Engineer: The target is thioredoxin from Bacillota: MSDKITYLTDENFESVLSGAKAAVVDFYADWCGPCMSMVSLYDQLAEEYDGKVVFCKVNTDEQKRLAIKNKVMSIPCFMFYKDGSMAERHDGTMSEVDFKKKLDAIL

The starting antibody Fv, numbered sequentially along each chain, is: VH: QVQLQESGPELVKPGASVKISCKASGYSFEDSFMSWVKQSNGKSLEWIGIIIFLGDDTNYNQKFKGKATLTVDQASSTAYMQLNSLTSEDSAVYYCVRVDYGSRLYDYWGQGTTLTVSS VL: DIVLTQSPSSIYASLGERVTLTCKASQDISKMVNWFQQKPGKSPKTLIYRASNSADGVPSRFSGGGSGQDYSLTISSLEFEDIGIYYCLQNLKQTQTFGGGTRLEIK

In silico complex, binder last:
């Protein structure tokens, strides 16, 4: 588990994302097998992109209203932010190659 | 205690439209989806689609796109399904089902609405 | 769409017997399977969600299990009130799908 990950709630969602040049948000739940399959890669990328992209997570069991407001109907869901605005959204798991392409696009 | 009360049985002619209502009581609609299910011939179950109460966001089974339209009225805690261009193949029992957002549990089922389409 | 195949279509069993119903998916559904019981003339009732979690008020004789593509519902000791049709549903993908059902009857 990487200490480079910021956990978002209703209270800090806007401020964290508006304060970052680039960010990615992982909407997940602990019971979600596909979500858990992404944990190692997400932690790896958070270390690799440290100082370039802010890596965030939202636990949808704990932050139901935040997830609903962001139109998250299935998990995992990854939202890529550039300059405080959502640039891209991806539903489902993702390969390392594809994940890096999306991260590089918001740099 | 959550209860889902659907509108009563409908007898309609081919080509017509119908709007089935599903009134929730117990006020747990906010953190949930409403799912709609068709049961044909007393056994075959098909998922029609799902709607988030707070955002009106929907996801439909492709087979029912253009056939079914899902809406909610937050003020009355009521979900609606409109079925268009009815044929005898639409004759079925239709259920609304509350689905908890966090757990994805299908936790409360309506009593069912029988739709009969006859020529 | 993910296809769920329930077999057999009917089970005839004696009171007190252990009964196992099966649901096979056309692909890995990551334990995103639900089990419902429908008694004649009634709405379905949820028994199990996410493969093995009991819904509230469900008798302890009902249990769910499995992983990957292969899932089961077990009734440890059959009772008269258990007569009905049992359905599985997968809710992993955007389009949710039901199995064809298994009718359970008392010999």
């Amino acid at each position: 588990m990487s200490d480079k990950i910021t956990y978002l709630t209703d209270e800090n969602f806007e401020s964290v994302l508006s304060g970052a040049k680039a960010a990615v948000v992982d909407f997940y739940a602990d019971w979600c097998g596909p979500c858990m399959s992404m944990v190692s890669l997400y932690d790896q990328l958070a270390e690799e992109y440290d100082g370039k992209v802010v890596f965030c997570k939202v636990n949808t069991d704990e932050q139901k209203r935040l997830a609903i407001k962001n139109k998250v109907m299935s998990i995992p869901c990854f939202m890529f932010y550039k300059d405080g605005s959502m640039a891209e959204r991806h539903d489902g798991t993702m390969s390392e190659v594809d994940f890096k392409k999306k991260l590089d696009a918001i740099l | 205690q959550v209860q889902l009360q659907e509108s009563g049985p409908e007898l309609v002619k081919p080509g017509a439209s119908v709007k089935i209502s599903c009134k929730a009581s117990g006020y747990s609609f906010e953190d949930s989806f409403m799912s709609w299910v068709k049961q044909s011939n007393g056994k075959s179950l098909e998922w029609i689609g799902i709607i988030i109460f707070l955002g009106d966001d929907t996801n439909y089974n492709q087979k029912f796109k253009g056939k079914a339209t899902l809406t909610v009225d937050q003020a009355s805690s009521t979900a609606y399904m409109q079925l268009n261009s009815l044929t005898s193949e639409d004759s079925a029992v239709y259920y609304c089902v509350r689905v908890d957002y966090g757990s994805r549990l299908y936790d409360y089922w309506g009593q069912g609405t029988t739709l009969t389409v006859s020529s | 769409d993910i296809v769920l195949t329930q077999s057999p279509s009917s089970i005839y069993a004696s009171l007190g017997e252990r009964v196992t119903l099966t649901c096979k998916a056309s692909q890995d559904i990551s334990k995103m399977v639900n089990w419902f019981q429908q008694k004649p003339g009634k709405s379905p009732k949820t028994l199990i969600y996410r493969a093995s979690n009991s819904a509230d008020g469900v008798p302890s004789r009902f249990s769910g299990g499995g992983s990957g593509q292969d899932y089961s519902l077990t009734i440890s000791s059959l009772e008269f009130e258990d007569i009905g049709i049992y359905y599985c549903l997968q809710n992993l993908k955007q389009t949710q799908t039901f199995g064809g059902g298994t009718r359970l009857e008392i010999k």

Analyst: Every structure and binding outcome here comes from prediction, and none is measured.

Engineer: VH I52, in CDR-H2, rests against target M73. Is VH I52->L a good idea or a bad idea for binding?

Analyst: Good idea: predicted affinity rises, and this becomes the working design. Leucine touches both M73 and I68 on the target, perhaps because branching farther from the backbone lets it span these hydrophobic side chains. VH D31 also reaches target I68, while VH N59 leaves target M73.

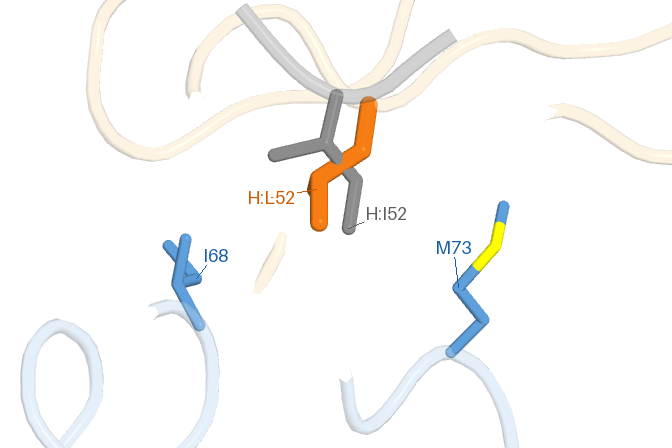
VH I52->L beside target I68 and M73, with the old side chain gray, the new one orange and target residues blue. Dashes in these pictures mark polar contacts in a single prediction; the discussion ignores those that don't recur across predictions.

Engineer: VH D57 lies against target K71 and M73. Does VH D57->F weaken binding?

Analyst: Yes, sharply, in the prediction. Phenylalanine keeps target M73 but loses K71. VH D31 loses its salt bridge to target R65 and its contact with I68, and VL S30 leaves target P34. The bulky ring may shift the whole fit.

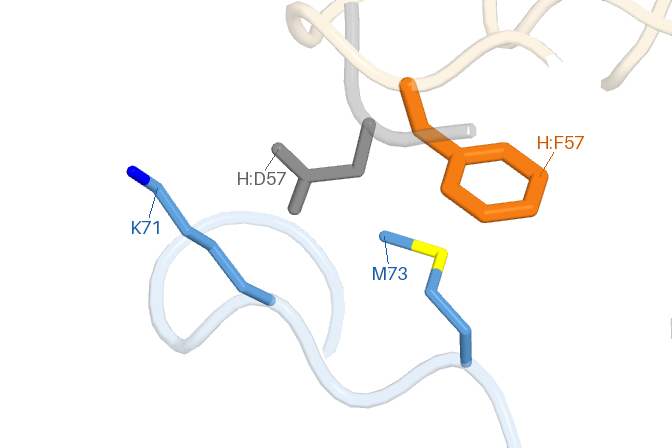
VH D57->F with target K71 and M73.

Engineer: VH D56 has no steady contact, VH D57 touches target K71 and M73, and the VH G102 backbone hydrogen-bonds to target W31. In your opinion, does VH D56->G + VH D57->V + VH G102->A push affinity up or down?

Analyst: Up, as modelled, so this is now the working design. VH V57 and A102 keep those contacts, and VH D31 gains a salt bridge to target K64. Compact valine may suit methionine and the hydrocarbon stem of lysine, but no single change can take the credit.

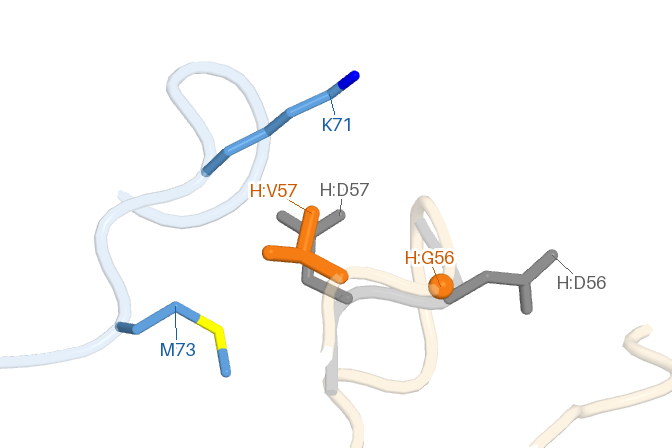
VH D56->G + VH D57->V with target K71 and M73.

Engineer: VH L52 touches target I68 and M73. VH Y101, in CDR-H3, sits against target K64, A67, I68 and V72, hydrogen-bonding to that valine's backbone. VL Q94 has no lasting contact. Gain, loss or no change from VH L52->P + VH Y101->L + VL Q94->T?

Analyst: A large predicted loss, with no reliable bound arrangement. Leucine lacks tyrosine's ring and hydroxyl, and proline may distort CDR-H2, so either could be responsible.

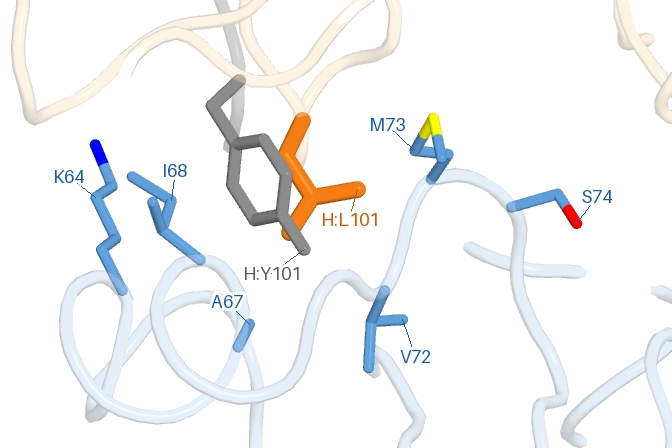
VH Y101->L with target K64, A67, I68, V72, M73 and S74.

Engineer: VH D31, in CDR-H1, lies against target K64 and R65 and forms salt bridges with both. Is VH D31->E a good idea or a bad one?

Analyst: Neither, really. Predicted binding holds steady, and the working design keeps aspartate. Glutamate retains both bridges and trades close packing with target R65 for I68, while VH A102 meets target K64. Preserving the charge probably matters more than length here.

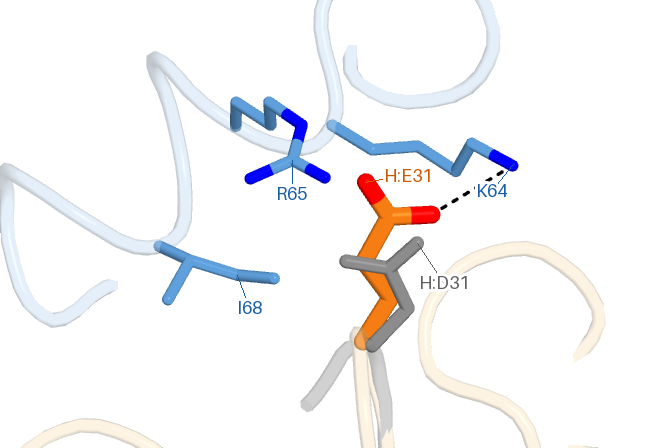
VH D31->E with target K64, R65 and I68.

Engineer: VH T58 grazes target M73, VL R50 in CDR-L2 leans on target W31, and VL L92 brushes target P34. Does VH T58->D + VL R50->Y + VL L92->F weaken binding?

Analyst: Yes, computed binding is far weaker, and the antibody cannot be placed with confidence. Arginine can lie favorably across a tryptophan ring, so its removal is one suspect, though the added charge or bulk could also hurt.

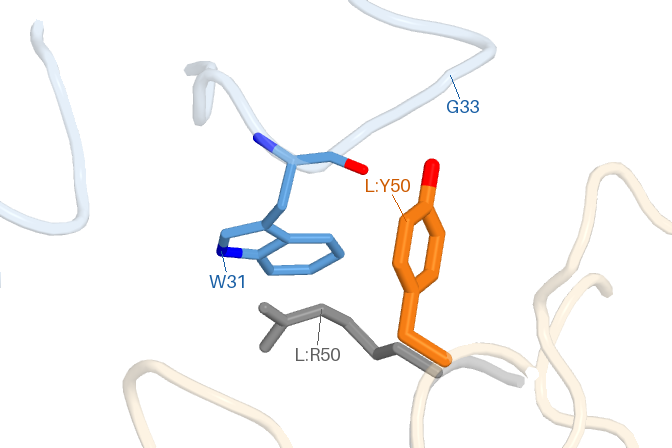
VL R50->Y, laid onto the earlier design's pose, with target W31 and G33.

Engineer: VH L52 meets target I68 and M73, VH V57 meets target K71 and M73, and the VH A102 backbone bonds to target W31. Would reverting them, with VH L52->I + VH V57->D + VH A102->G, push affinity up or down?

Analyst: Down, by prediction. VH I52 and D57 both lose target M73, although the aspartate forms a salt bridge to target K71. Glycine keeps the backbone bond, and VH D31 loses its hold on target K64. The new charge pair apparently cannot make up for what is lost.

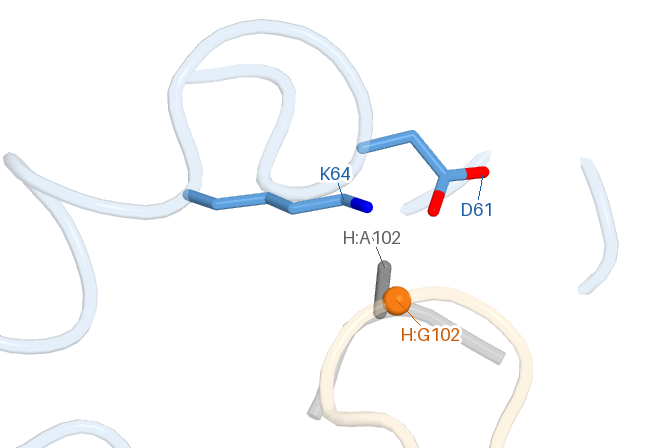
VH A102->G with target D61 and K64.

Engineer: Target W31 has that backbone bond from VH A102, with VH R104 and VL R50 resting against it. Gain, loss or no change from VH A102->D + VH R104->L + VL R50->W?

Analyst: A heavy loss is predicted, with no dependable picture of the complex. Removing both arginines while adding an acid probably disrupts the tryptophan's surroundings, but the individual effects cannot be separated.

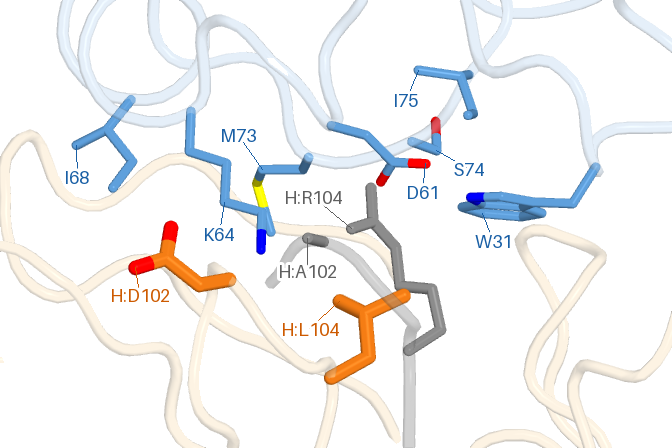
VH A102->D + VH R104->L with target residues including W31, D61, K64 and M73.

Engineer: VL S30, in CDR-L1, sits against target P34. Good idea or bad idea to make VL S30->L?

Analyst: Bad idea; modelled binding drops steeply. Yet leucine touches target G33 and P34, VL M32 and L92 settle against that proline, and VH R104 hydrogen-bonds to the target M73 backbone. These added contacts do not explain the drop.

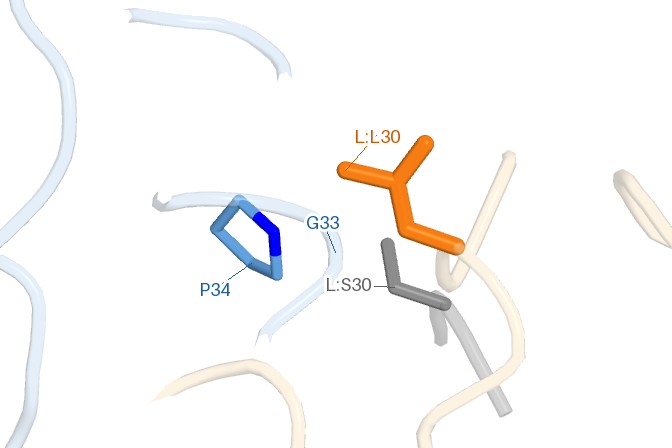
VL S30->L with target G33 and P34.

Engineer: Back to VL R50, which leans on target W31. Does VL R50->I alone weaken binding?

Analyst: Yes, it is expected to, by a lot. Isoleucine still touches target W31, and VL L92 closes on target P34. Hydrophobic contact alone seems insufficient: the tryptophan may favor arginine's flat, positively charged tip.

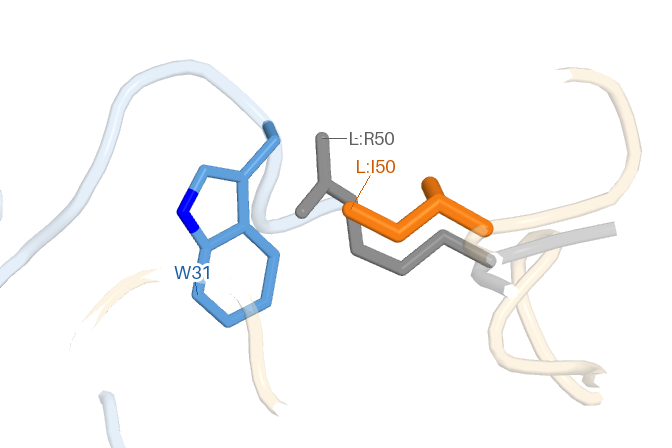
VL R50->I with target W31.

Engineer: VH L54, in CDR-H2, touches target I68. What is your view on VH L54->E: affinity up or down?

Analyst: Neither direction, the prediction suggests, so leucine stays. Glutamate keeps target I68 and forms a salt bridge to target R65, while VH R104 bonds to the target M73 backbone. The cost of drawing a charge out of water may offset those gains.

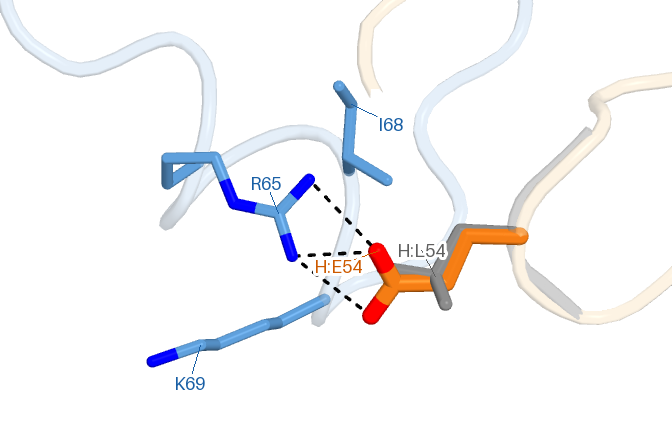
VH L54->E with target R65, I68 and K69.

Engineer: VH D31 pairs with target K64 and R65, VL S30 rests on target P34, and VL L92 skims that proline. Gain, loss or no change from VH D31->A + VL S30->G + VL L92->I?

Analyst: A computed loss. Alanine gives up the salt bridges and only brushes target I68, glycine just grazes target G33, and isoleucine sits against target P34. The missing charge is a plausible cause, though the VL changes may contribute.

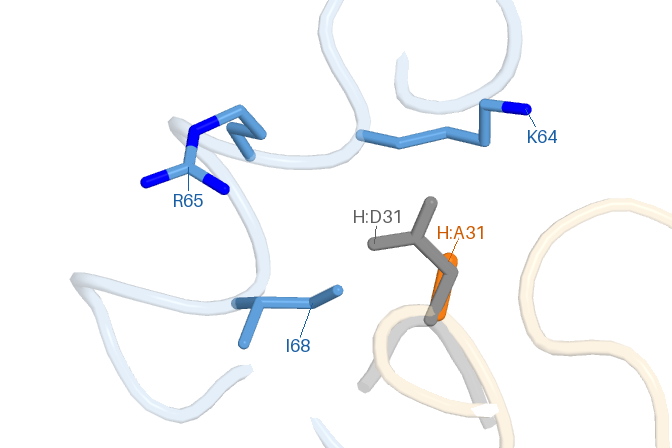
VH D31->A with target K64, R65 and I68.

Engineer: Take the same aspartate, bridged to target K64 and R65, by itself. Is VH D31->Q a good idea or a bad one?

Analyst: A bad one; predicted binding falls. Glutamine touches target K64 and I68 without salt bridges, while VH A102 reaches target K64 and VL L92 reaches target P34. Since similarly sized glutamate is tolerated, the negative charge appears to be what counts.

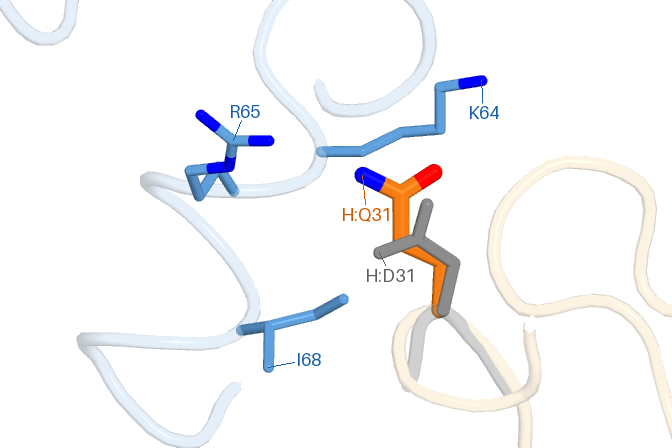
VH D31->Q with target K64, R65 and I68.

Engineer: VH E30 forms a salt bridge to target R65, VH I50 grazes target M73, and VH Y101 nestles among target K64, A67, I68 and V72, with its hydrogen bond. Does VH E30->D + VH I50->R + VH Y101->V weaken binding?

Analyst: Yes, severely as modelled, leaving no trustworthy arrangement to inspect. Valine cannot match tyrosine's reach, and arginine may fit poorly beside the methionine, but neither change is isolated.

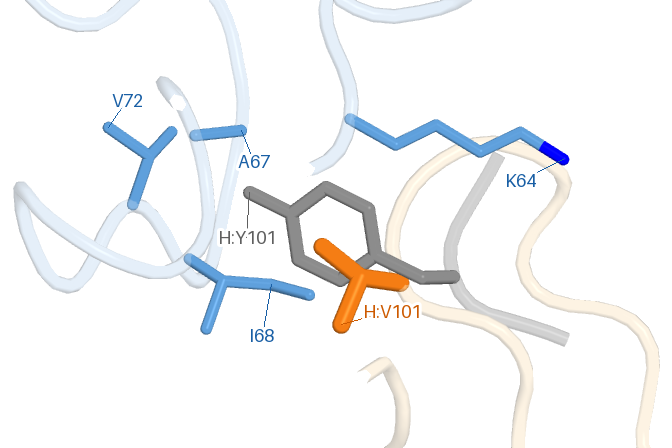
VH Y101->V with target K64, A67, I68 and V72.

Engineer: VL V33 in CDR-L1, and VL Q94 and Q96 in CDR-L3, make no consistent target contact. Do you expect VL V33->L + VL Q94->L + VL Q96->P to push affinity up or down?

Analyst: Far down, in the prediction. VL L94 reaches target S74 and VL L92 meets target P34, which does not account for it. The proline or the larger VL L33 might disturb the loops' shape.

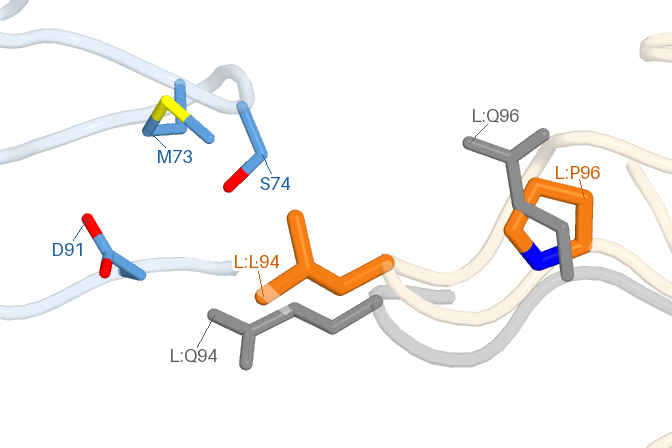
VL Q94->L + VL Q96->P with target M73, S74 and D91.

Engineer: VH D31 pairs with target K64 and R65, VH L54 touches target I68, and VH G55 has no regular partner. Gain, loss or no change from VH D31->E + VH L54->E + VH G55->M?

Analyst: A predicted gain, making this the working design. VH E31 bridges to target K64 and still touches R65, VH E54 bridges to target R65, and VH M55 reaches target K71. All three lie against target I68, and VH A102 replaces VH Y101 against target K64. Each glutamate alone makes little difference, so methionine's added hydrophobic surface may help, or the changes may work together.

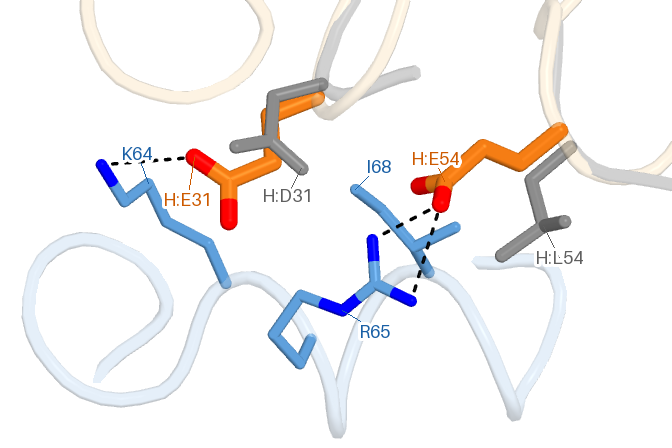
VH D31->E + VH L54->E with target K64, R65 and I68.

Engineer: VH I50 only skims target M73. Is VH I50->V a good idea or a bad idea?

Analyst: Neither; computed binding is about the same, so isoleucine stays. Valine also just brushes target M73, and trimming a carbon from such a marginal contact probably costs little.

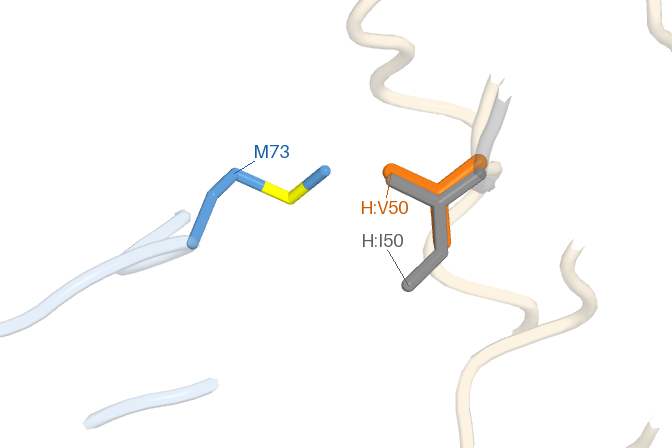
VH I50->V with target M73.

Engineer: Which design is best overall?

Analyst: The working design, carrying VH D31->E + VH I52->L + VH L54->E + VH G55->M + VH D56->G + VH D57->V + VH G102->A, with VL unchanged. It has a confidently modelled interface and is predicted to bind far better than the start: VH: QVQLQESGPELVKPGASVKISCKASGYSFEESFMSWVKQSNGKSLEWIGIILFEMGVTNYNQKFKGKATLTVDQASSTAYMQLNSLTSEDSAVYYCVRVDYASRLYDYWGQGTTLTVSS VL: DIVLTQSPSSIYASLGERVTLTCKASQDISKMVNWFQQKPGKSPKTLIYRASNSADGVPSRFSGGGSGQDYSLTISSLEFEDIGIYYCLQNLKQTQTFGGGTRLEIK

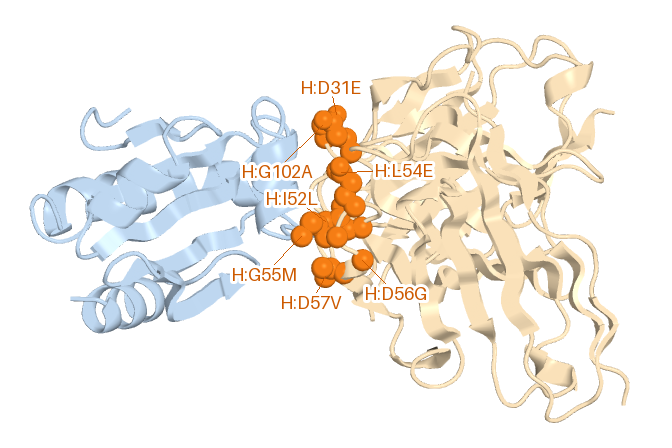
The whole final complex, with the target pale blue, the binder pale orange and side chains that differ from the start as orange spheres.

Engineer: So what does this target want from a binder?

Analyst: The predictions favor hydrophobic cover over target I68, M73 and the stem of K71, supplied by VH F33, L52, M55 and V57. They favor an acid at VH 31 facing target K64 and R65, and accept another at VH 54. They also favor keeping VH Y101, bonded to the target V72 backbone, although it is only ever replaced alongside other changes. Around target W31, the preferred arrangement has arginine at VL 50, together with VL M32, VH R104 and the backbone of a small residue at VH 102. Beside target P34, serine at VL 30 fares much better than leucine.

The predictions argue against a neutral residue at VH 31, a bulky ring at VH 57 and a hydrophobic replacement for VL R50. New prolines in the binding loops are also suspect, though that evidence comes only from combined changes. Extra contacts alone are a poor guide, since several designs add them and are still predicted to bind worse.